Reshaping a minibinder against a RES domain protein

The target is a RES domain-containing protein from Chloroflexota, possibly one domain of a longer chain. Its binding site combines helices and loops, with exposed arginines and lysine alongside hydrophobic patches.

Target sequence: MAIHAGSDARVRATGRSHSRWSSAGGPQPHRCTWRGSLRVDRGSRRLREALDRLERTTLETVVYRHTAPTYPPLSGDGARRKGGRWDPPDSFPVAYTALDVATVDRELDRTARRAGMTSAMMGPRRLATIRVRLSRVLDLTNADVRAALDVTEADLTGEDPAVPQAIGETAHHLGYEAILAPSATGTGQALAIFLDNRAADSVLEVAEVQEGYVPGTGSP

Starting minibinder, 92 residues: MSSRYPPISPADRRKIFAKADEVLAGVDGLTAEQVIEKFKELGDLLDEGGQDELFDQAEATVDIIEGYPPAPASLAVEIFKHFASNVREALR

In silico complex, binder last:
Amino acid sequence: MAIHAGSDARVRATGRSHSRWSSAGGPQPHRCTWRGSLRVDRGSRRLREALDRLERTTLETVVYRHTAPTYPPLSGDGARRKGGRWDPPDSFPVAYTALDVATVDRELDRTARRAGMTSAMMGPRRLATIRVRLSRVLDLTNADVRAALDVTEADLTGEDPAVPQAIGETAHHLGYEAILAPSATGTGQALAIFLDNRAADSVLEVAEVQEGYVPGTGSP
Amino acid sequence: MSSRYPPISPADRRKIFAKADEVLAGVDGLTAEQVIEKFKELGDLLDEGGQDELFDQAEATVDIIEGYPPAPASLAVEIFKHFASNVREALR
Repeated sequence: MAIHAGSDARVRATGRSHSRWSSAGGPQPHRCTWRGSLRVDRGSRRLREALDRLERTTLETVVYRHTAPTYPPLSGDGARRKGGRWDPPDSFPVAYTALDVATVDRELDRTARRAGMTSAMMGPRRLATIRVRLSRVLDLTNADVRAALDVTEADLTGEDPAVPQAIGETAHHLGYEAILAPSATGTGQALAIFLDNRAADSVLEVAEVQEGYVPGTGSP
Repeated sequence: MSSRYPPISPADRRKIFAKADEVLAGVDGLTAEQVIEKFKELGDLLDEGGQDELFDQAEATVDIIEGYPPAPASLAVEIFKHFASNVREALR
């Protein structure tokens, strides 16, 4: 998900200045200024306690990632700077992946469509196939886990990143290696990998990189 | 096509269209930074005109251009021309 500052009524209701850009140029806006649900406000300690009580999930699978040409498939530097659904700007590196090619293609298409574009217009893409085995995964595709955190699927997949970013920041702090979640595209699953939390015995291995990948055609 | 965007005053539409036309006429040869500045000018007019969805699209577009790695200038220009054209179509 691309990060945006002016998505909700808060921007309009607060009588913000005439420009909504992050044109101030300094450090990113305060993450803790969101005026989200009561769950988010009460949730910094309560969320930590709820996450700390959860059983961590082992995940062994293959995931897929689109990147720009020449971008290392296991780099989180772009997400570290810009943020994403699960990480605030200027926080920690995240590799955003999906569990199948159709899903990662739809996620790229969603990003493009939010900008009024097609995925083809985003320029040349690489498709990386990555083998993973992780032992400390937060599984938000599990309804019991979502209930324990008092979040809905809509909270996780919607346009407002406040709840997902609070979960991501807290899970990262608690040593989770990744978040497995429903894709914001409505079907399929996504895996956000906290690259700096990787355990010594975990596997993150690039199995294949397809240069010049054209989304929507599936694997060559 | 037309009704998914809020009503817009004729004065605001004229400002937005004038800026979009200025962009379409004059962005070849710009650096990516210059393209972003022109995006922000058009985006500001969209915000002032109550066009939140189109402004959100402008923000998403800048995020793509300023990505890591940043888009090459030629791609940034192509994207900006596309956005300006979309704005004209959306608010016609």

At the start, the binder's second and third helices meet the target's Arg20 and Trp21. The third also reaches target Lys82 and Ala115, the following loop lies near target Tyr71, and the fourth helix covers target Met117 and Met121.

All structures and binding outcomes here come from computed predictions, with nothing measured. In each round, a script makes one or two substitutions in the best design so far, called the reference.

Round 1. Binder phenylalanine 55 goes to isoleucine and proline 69 to tryptophan. Phe55 rests on target Arg20 and Trp21, and Pro69 on target Ala68 and Tyr71. Introduce this pair and what you get is a decline in predicted binding, so the starting design stays. The variant cannot be placed on the target with confidence. Losing a flat aromatic face could be responsible, as could replacing a compact, rigid loop residue with a bulky one.

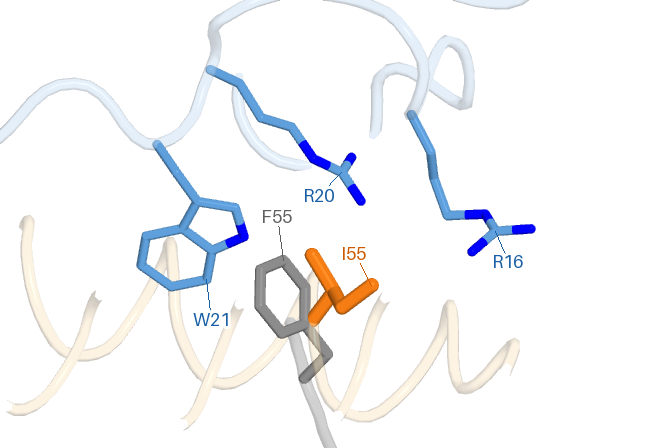
Phenylalanine 55 to isoleucine near target Arg16, Arg20 and Trp21, with the old side chain gray, the new one orange and target residues blue. Dashes in these pictures mark polar contacts in a single prediction; the text follows the consensus of the predictions, so the two can differ.

Round 2. Binder threonine 61 goes to valine and tyrosine 68 to aspartate. Thr61 hydrogen-bonds to the backbone of target Ala115, while Tyr68 lies against target Tyr71, Asp77, Gly78 and Arg81. The sequence containing both is predicted to bind more tightly and becomes the reference. The pose shifts, Val61 packs against Ala115, and Asp68 hydrogen-bonds to Tyr71 while still touching it and Gly78. Valine plausibly suits alanine's nonpolar surface, but either substitution could account for the gain.

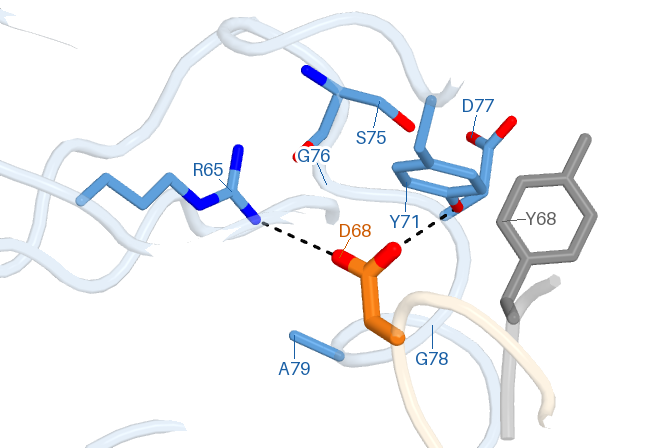
Tyrosine 68 to aspartate, with target residues including Tyr71, Asp77 and Gly78.

Round 3. Binder aspartate 63 and leucine 75 both go to glycine. Asp63 forms a salt bridge with target Lys82, and Leu75 only grazes target Met121, Met122 and Gly123. What this produces is much weaker predicted binding, and neither substitution is kept. No reliable placement emerges. Besides removing the salt bridge, the pair puts flexible glycines into two helices, which may unsettle the binder's fold.

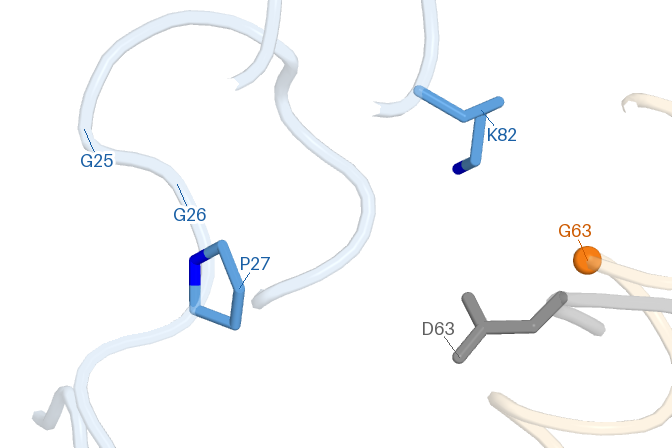
Aspartate 63 to glycine, near target Gly25, Gly26, Pro27 and Lys82.

Round 4. Binder isoleucine 64 goes to leucine and histidine 82 to asparagine. Ile64 nestles against target Thr111, Met117 and Met122. His82 touches target Met121 and hydrogen-bonds to the backbone of target Gly116. Where these substitutions are made, predicted affinity slips a long way, and the reference stands. The binding pose is uncertain. Leucine branches differently from isoleucine and asparagine lacks histidine's ring, so either might spoil a close fit.

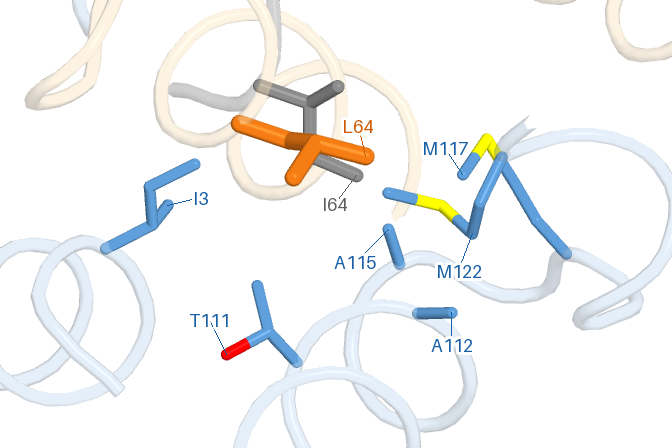
Isoleucine 64 to leucine, among target residues including Thr111, Met117 and Met122.

Round 5. Binder valines 61 and 62 both go to leucine. Val61 sits on target Ala115 and Val62 on target Trp21. The predicted call is far worse, so both valines remain. With no trustworthy pose to inspect, one guess is that the longer side chains hold the third helix away from the target.

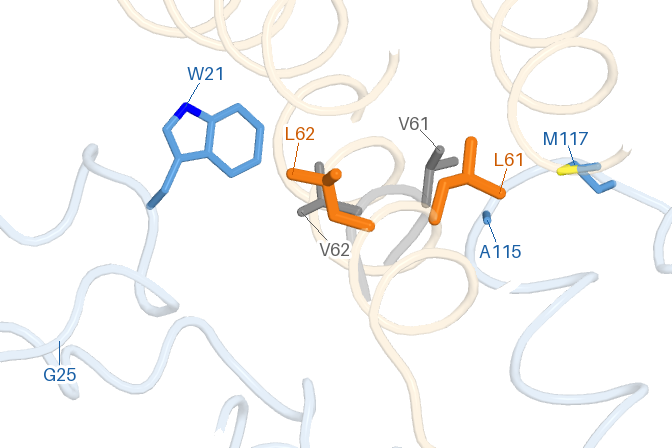
Valines 61 and 62 to leucine, with target Trp21, Gly25, Ala115 and Met117.

Round 6. Binder glutamate 48 goes to methionine and isoleucine 64 to arginine. Glu48 has no consistent partner on the target, while Ile64 occupies the patch formed by target Thr111, Met117 and Met122. Introduce these and you get a steep decline in predicted binding, leaving the reference as it is. The complex is too uncertain to read. Arginine is the likelier culprit, since it brings a charge to a largely nonpolar patch, though the pairing prevents a firm assignment.

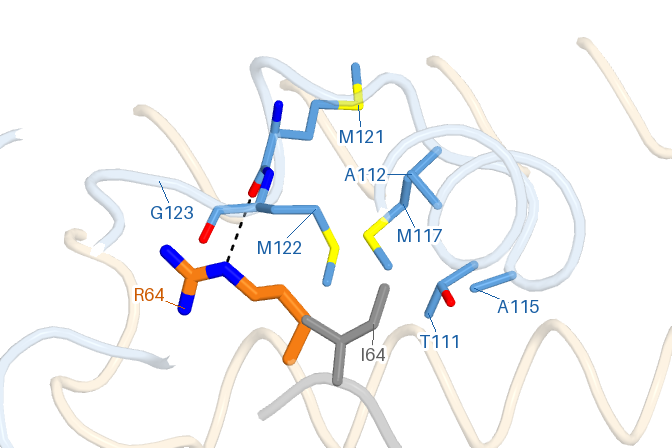
Isoleucine 64 to arginine, near target Thr111, Ala115, Met117 and Met122.

Round 7. Binder isoleucine 79, which leans on target Met117 from the fourth helix, goes to leucine. The sequence containing it is predicted to bind more loosely and is set aside. Leu79 still touches Met117, and in the shifted pose binder Gln57 picks up target Gly116. These contacts do not explain the decline.

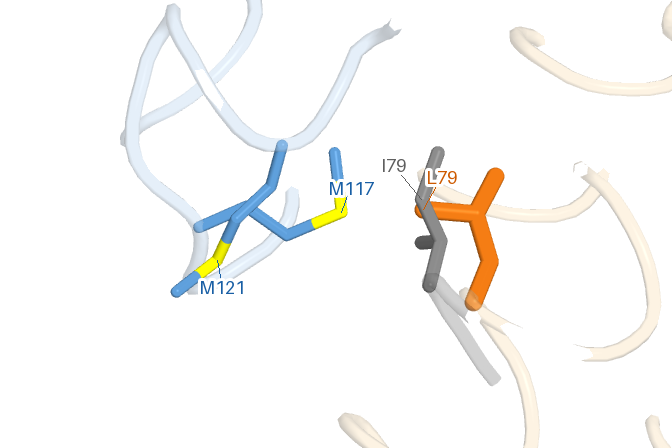
Isoleucine 79 to leucine, beside target Met117 and Met121.

Round 8. Binder aspartate 44 goes to methionine and glutamine 57 to leucine. Asp44 hydrogen-bonds to target Trp21, and Gln57 lies against target Ala115. What the pair produces is far weaker predicted binding, so it is dropped. The prediction finds no convincing pose. Methionine cannot match aspartate as a hydrogen-bond acceptor, which may matter, but the leucine could also contribute.

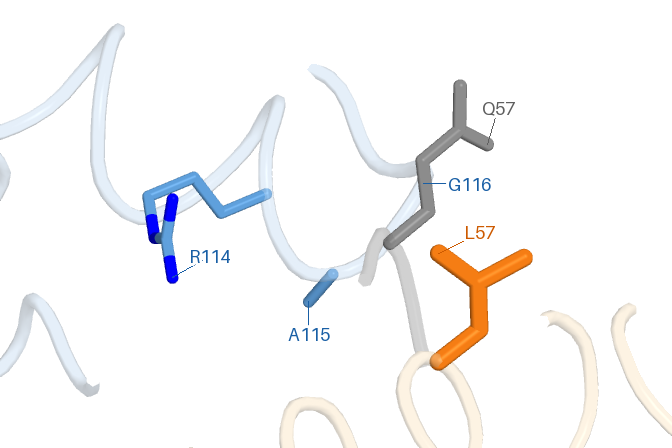
Glutamine 57 to leucine, next to target Arg114, Ala115 and Gly116.

Round 9. Binder isoleucine 79, in contact with target Met117, goes to tryptophan. Where this substitution is made, predicted affinity climbs sharply, giving a new reference. Trp79 packs against both Met117 and target Met122, and hydrogen-bonds to the backbone of target Met121. As the pose shifts, binder Gln57 reaches target Gly116 and the backbone of binder Gly67 hydrogen-bonds to target Arg81. The likely advantage is a broad ring that spans two methionines and carries a hydrogen-bond donor, which neither isoleucine nor leucine offers.

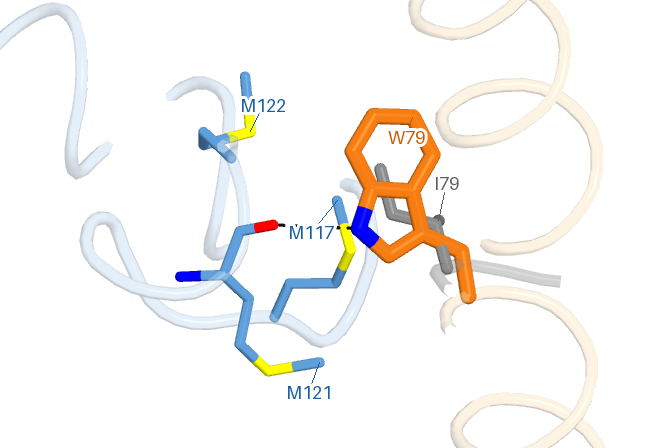
Isoleucine 79 to tryptophan, with target Met117, Met121 and Met122.

Round 10. Binder isoleucine 64, now touching target Thr111 and Met122, goes to tryptophan. The predicted call is far worse, and Ile64 stays. Trp64 keeps only Met122, and the pose moves. Binder Trp79 gains target Ala115, but the binder loses its Asp63 salt bridge to target Lys82 and the contacts just gained by Gln57 and Gly67. The ring seems too large for this spot, displacing the helix that carries it.

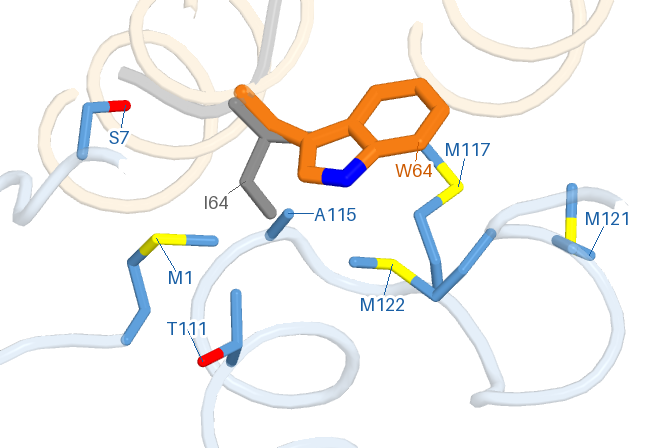
Isoleucine 64 to tryptophan, among target residues including Thr111, Ala115 and Met122.

Round 11. Binder valine 87, in the fourth helix and without a lasting target contact, goes to isoleucine. Introduce it and what you get is essentially no shift in predicted binding, so the reference is retained. Ile87 finds no steady partner either, which is probably why the extra carbon matters so little.

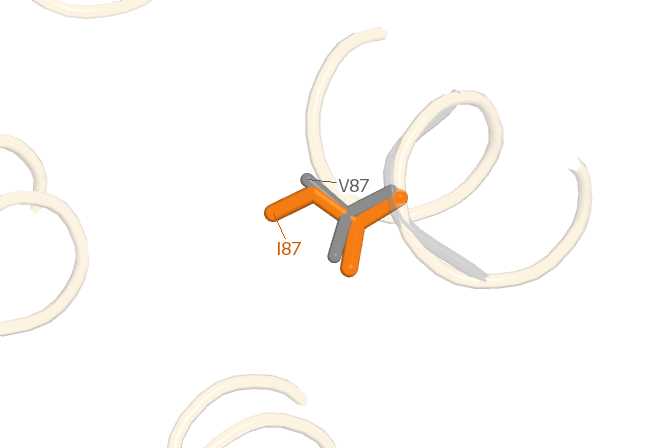
Valine 87 to isoleucine, with the old binder overlaid on the new pose and no target residue close enough to draw.

Round 12. Binder alanine 58, which only brushes target Trp21, goes to isoleucine. This sequence is predicted to bind about as tightly as before and is not adopted. Ile58 does pack against Trp21. Several binder residues already cover that ring, so another may add little.

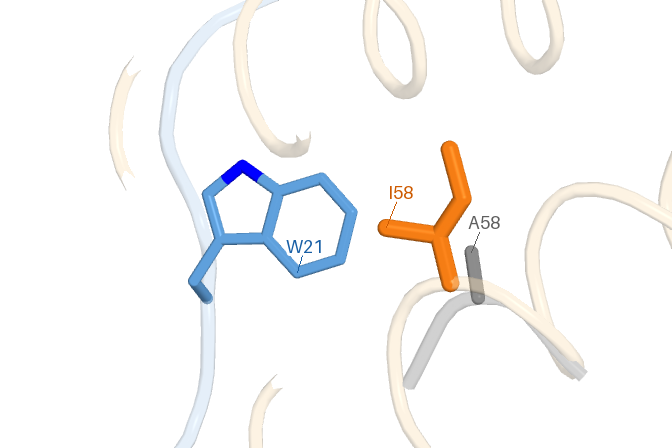
Alanine 58 to isoleucine, beside target Trp21.

Round 13. Binder alanine 60, which sits against target Ala115, goes to arginine. What this produces is much weaker predicted binding, and the alanine is kept. Arg60 touches Ala115 and target Arg114 and hydrogen-bonds to the latter's backbone, but brings two positive charges together. Binder Gln57 loses target Gly116, and the hydrogen bonds from binder Gly67 to target Arg81 and binder Asp68 to target Gly78 disappear. Repulsion and bulk probably outweigh the new bond.

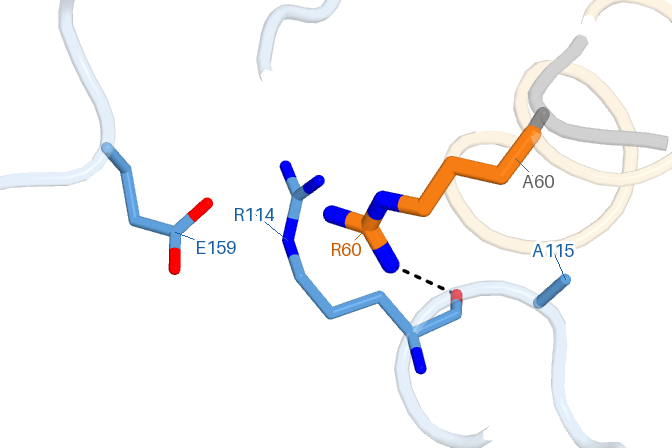
Alanine 60 to arginine, with target Arg114, Ala115 and Glu159.

Round 14. Binder aspartate 63 goes to glutamine and isoleucine 64 to histidine. Asp63 pairs with target Lys82, while Ile64 contacts target Thr111 and Met122. Where both are made, predicted affinity slips, and the reference holds. Gln63 hardly reaches Lys82, and His64 retains only Met122. The shifted binder also loses its Glu66 salt bridge to Lys82, its Gly67 bond to target Arg81 and its Asp68 packing on target Tyr71. Poorer fit at 64 and weaker attraction to Lys82 may both contribute.

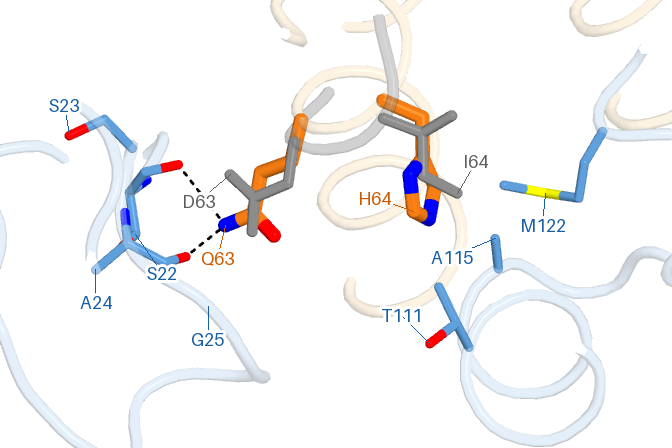
Aspartate 63 to glutamine and isoleucine 64 to histidine, near target Ser22, Thr111 and Met122.

Round 15. Binder aspartate 63, the salt-bridge partner of target Lys82, goes to asparagine. The predicted call is no real difference, and Asp63 remains. Asn63 packs against Lys82 and hydrogen-bonds to it. A short polar side chain that still engages the lysine appears sufficient, perhaps because binder Glu66 supplies a negative charge nearby.

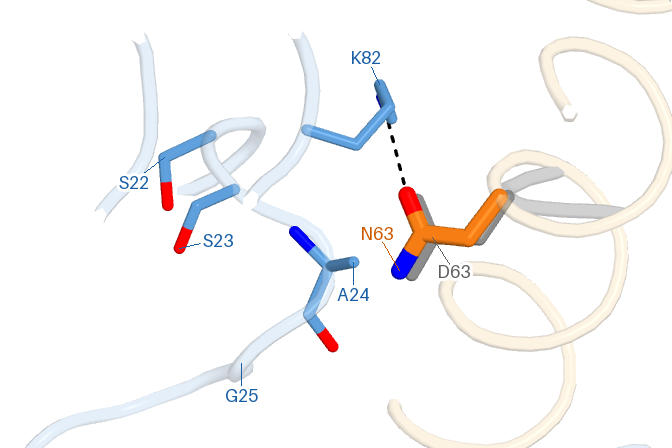
Aspartate 63 to asparagine, with target residues including Ser22 and Lys82.

Round 16. Binder glycine 67 goes to tyrosine and aspartate 68 to glutamate. Gly67 bonds to target Arg81 through its backbone. Asp68 touches target Tyr71 and Gly78 and hydrogen-bonds to the latter's backbone, but lies near the like charge of target Asp77. Introduce both and you get an improvement in predicted binding, and a new reference. The pose shifts, and binder Pro69 leaves Tyr71. Tyr67 keeps the Arg81 bond and covers target Ala2, Ile3, Gly78, Ala79 and Lys82. Glu68 packs on target Thr67, Ala68 and Tyr71, bonds to the Ala68 backbone and forms a salt bridge with target Arg125. Added packing and a better-placed charge could each help, and their shares cannot be separated.

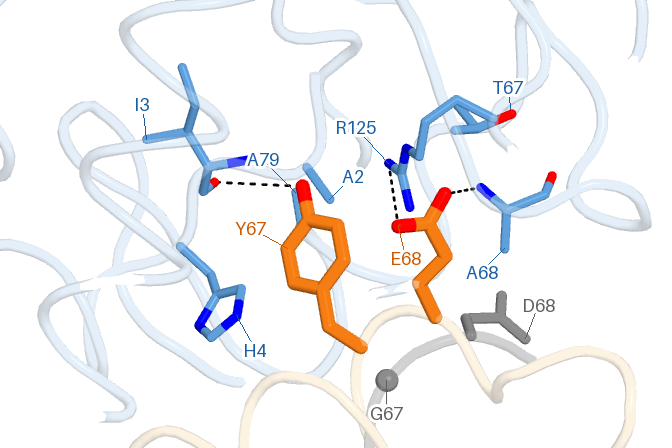
Glycine 67 to tyrosine and aspartate 68 to glutamate, near target Ala2, Ile3, Ala68, Ala79 and Arg125.

Round 17. Binder glutamine 57 goes to glutamate and tryptophan 79 to leucine. Gln57 touches target Ala115 and Gly116, while Trp79 spans target Met117 and Met122 and bonds to the Met121 backbone. The sequence containing both is predicted to bind far more loosely and is not carried forward. Glu57 keeps only Ala115 and Leu79 only Met117, and a few new contacts elsewhere, including binder Val61 and Ile64 on Met117, do not compensate. Rounds 7 and 9 suggest that losing tryptophan is costly, though the glutamate may add to the drop.

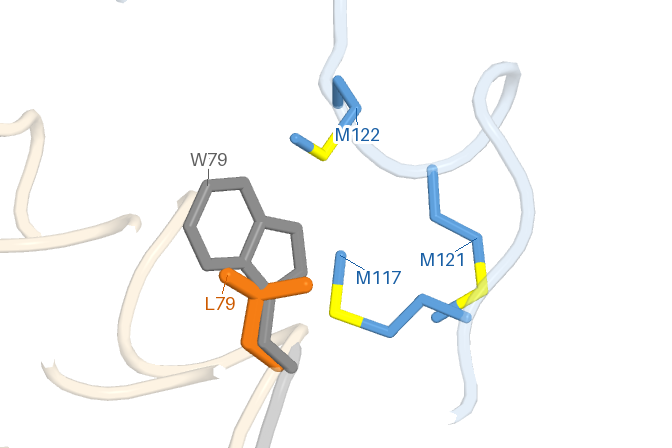
Tryptophan 79 to leucine, beside target Met117, Met121 and Met122.

The best design comes from round 16 and carries threonine 61 to valine, glycine 67 to tyrosine, tyrosine 68 to glutamate and isoleucine 79 to tryptophan. It has a confidently modelled interface and is predicted to bind far better than the start.

Final sequence: MSSRYPPISPADRRKIFAKADEVLAGVDGLTAEQVIEKFKELGDLLDEGGQDELFDQAEAVVDIIEYEPPAPASLAVEWFKHFASNVREALR

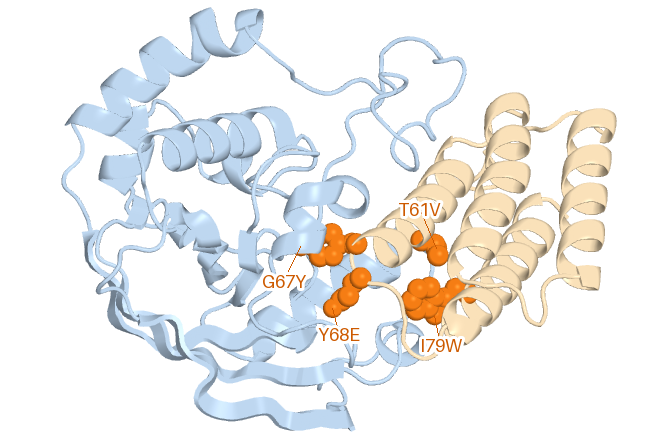
The final complex, with the target pale blue, the binder pale orange and side chains that differ from the start as orange spheres.

What the predictions favor most clearly is tryptophan at binder position 79, covering the target's methionines and donating a backbone hydrogen bond. Along the third helix they favor compact side chains: Ala60 and Val61 against target Ala115, and Ile64 against target Thr111 and Met122. Every variant replacing Ile64 scores below its reference, although only tryptophan is tried alone. At the helix's end, they favor aromatic Tyr67 together with Glu68, which reaches target Arg125.

The target's positive charges call for acidic or polar partners. Binder Asp47, Asp52, Asp56 and Glu59 meet the cluster of target Arg10, Arg12 and Arg20, while binder Asp63 and Glu66 meet target Lys82, with asparagine tolerated at 63. Binder Asp44, Phe55 and Val62 help hold target Trp21, and binder His82 and Asn86 bond to the target's Gly116 backbone, though none of these five is tested alone.

The predictions argue against arginine at binder position 60, tryptophan at 64 and leucine at 79, and less directly against glycines at 63 and 75. Extra hydrophobic bulk at 58 or 87 brings no expected benefit.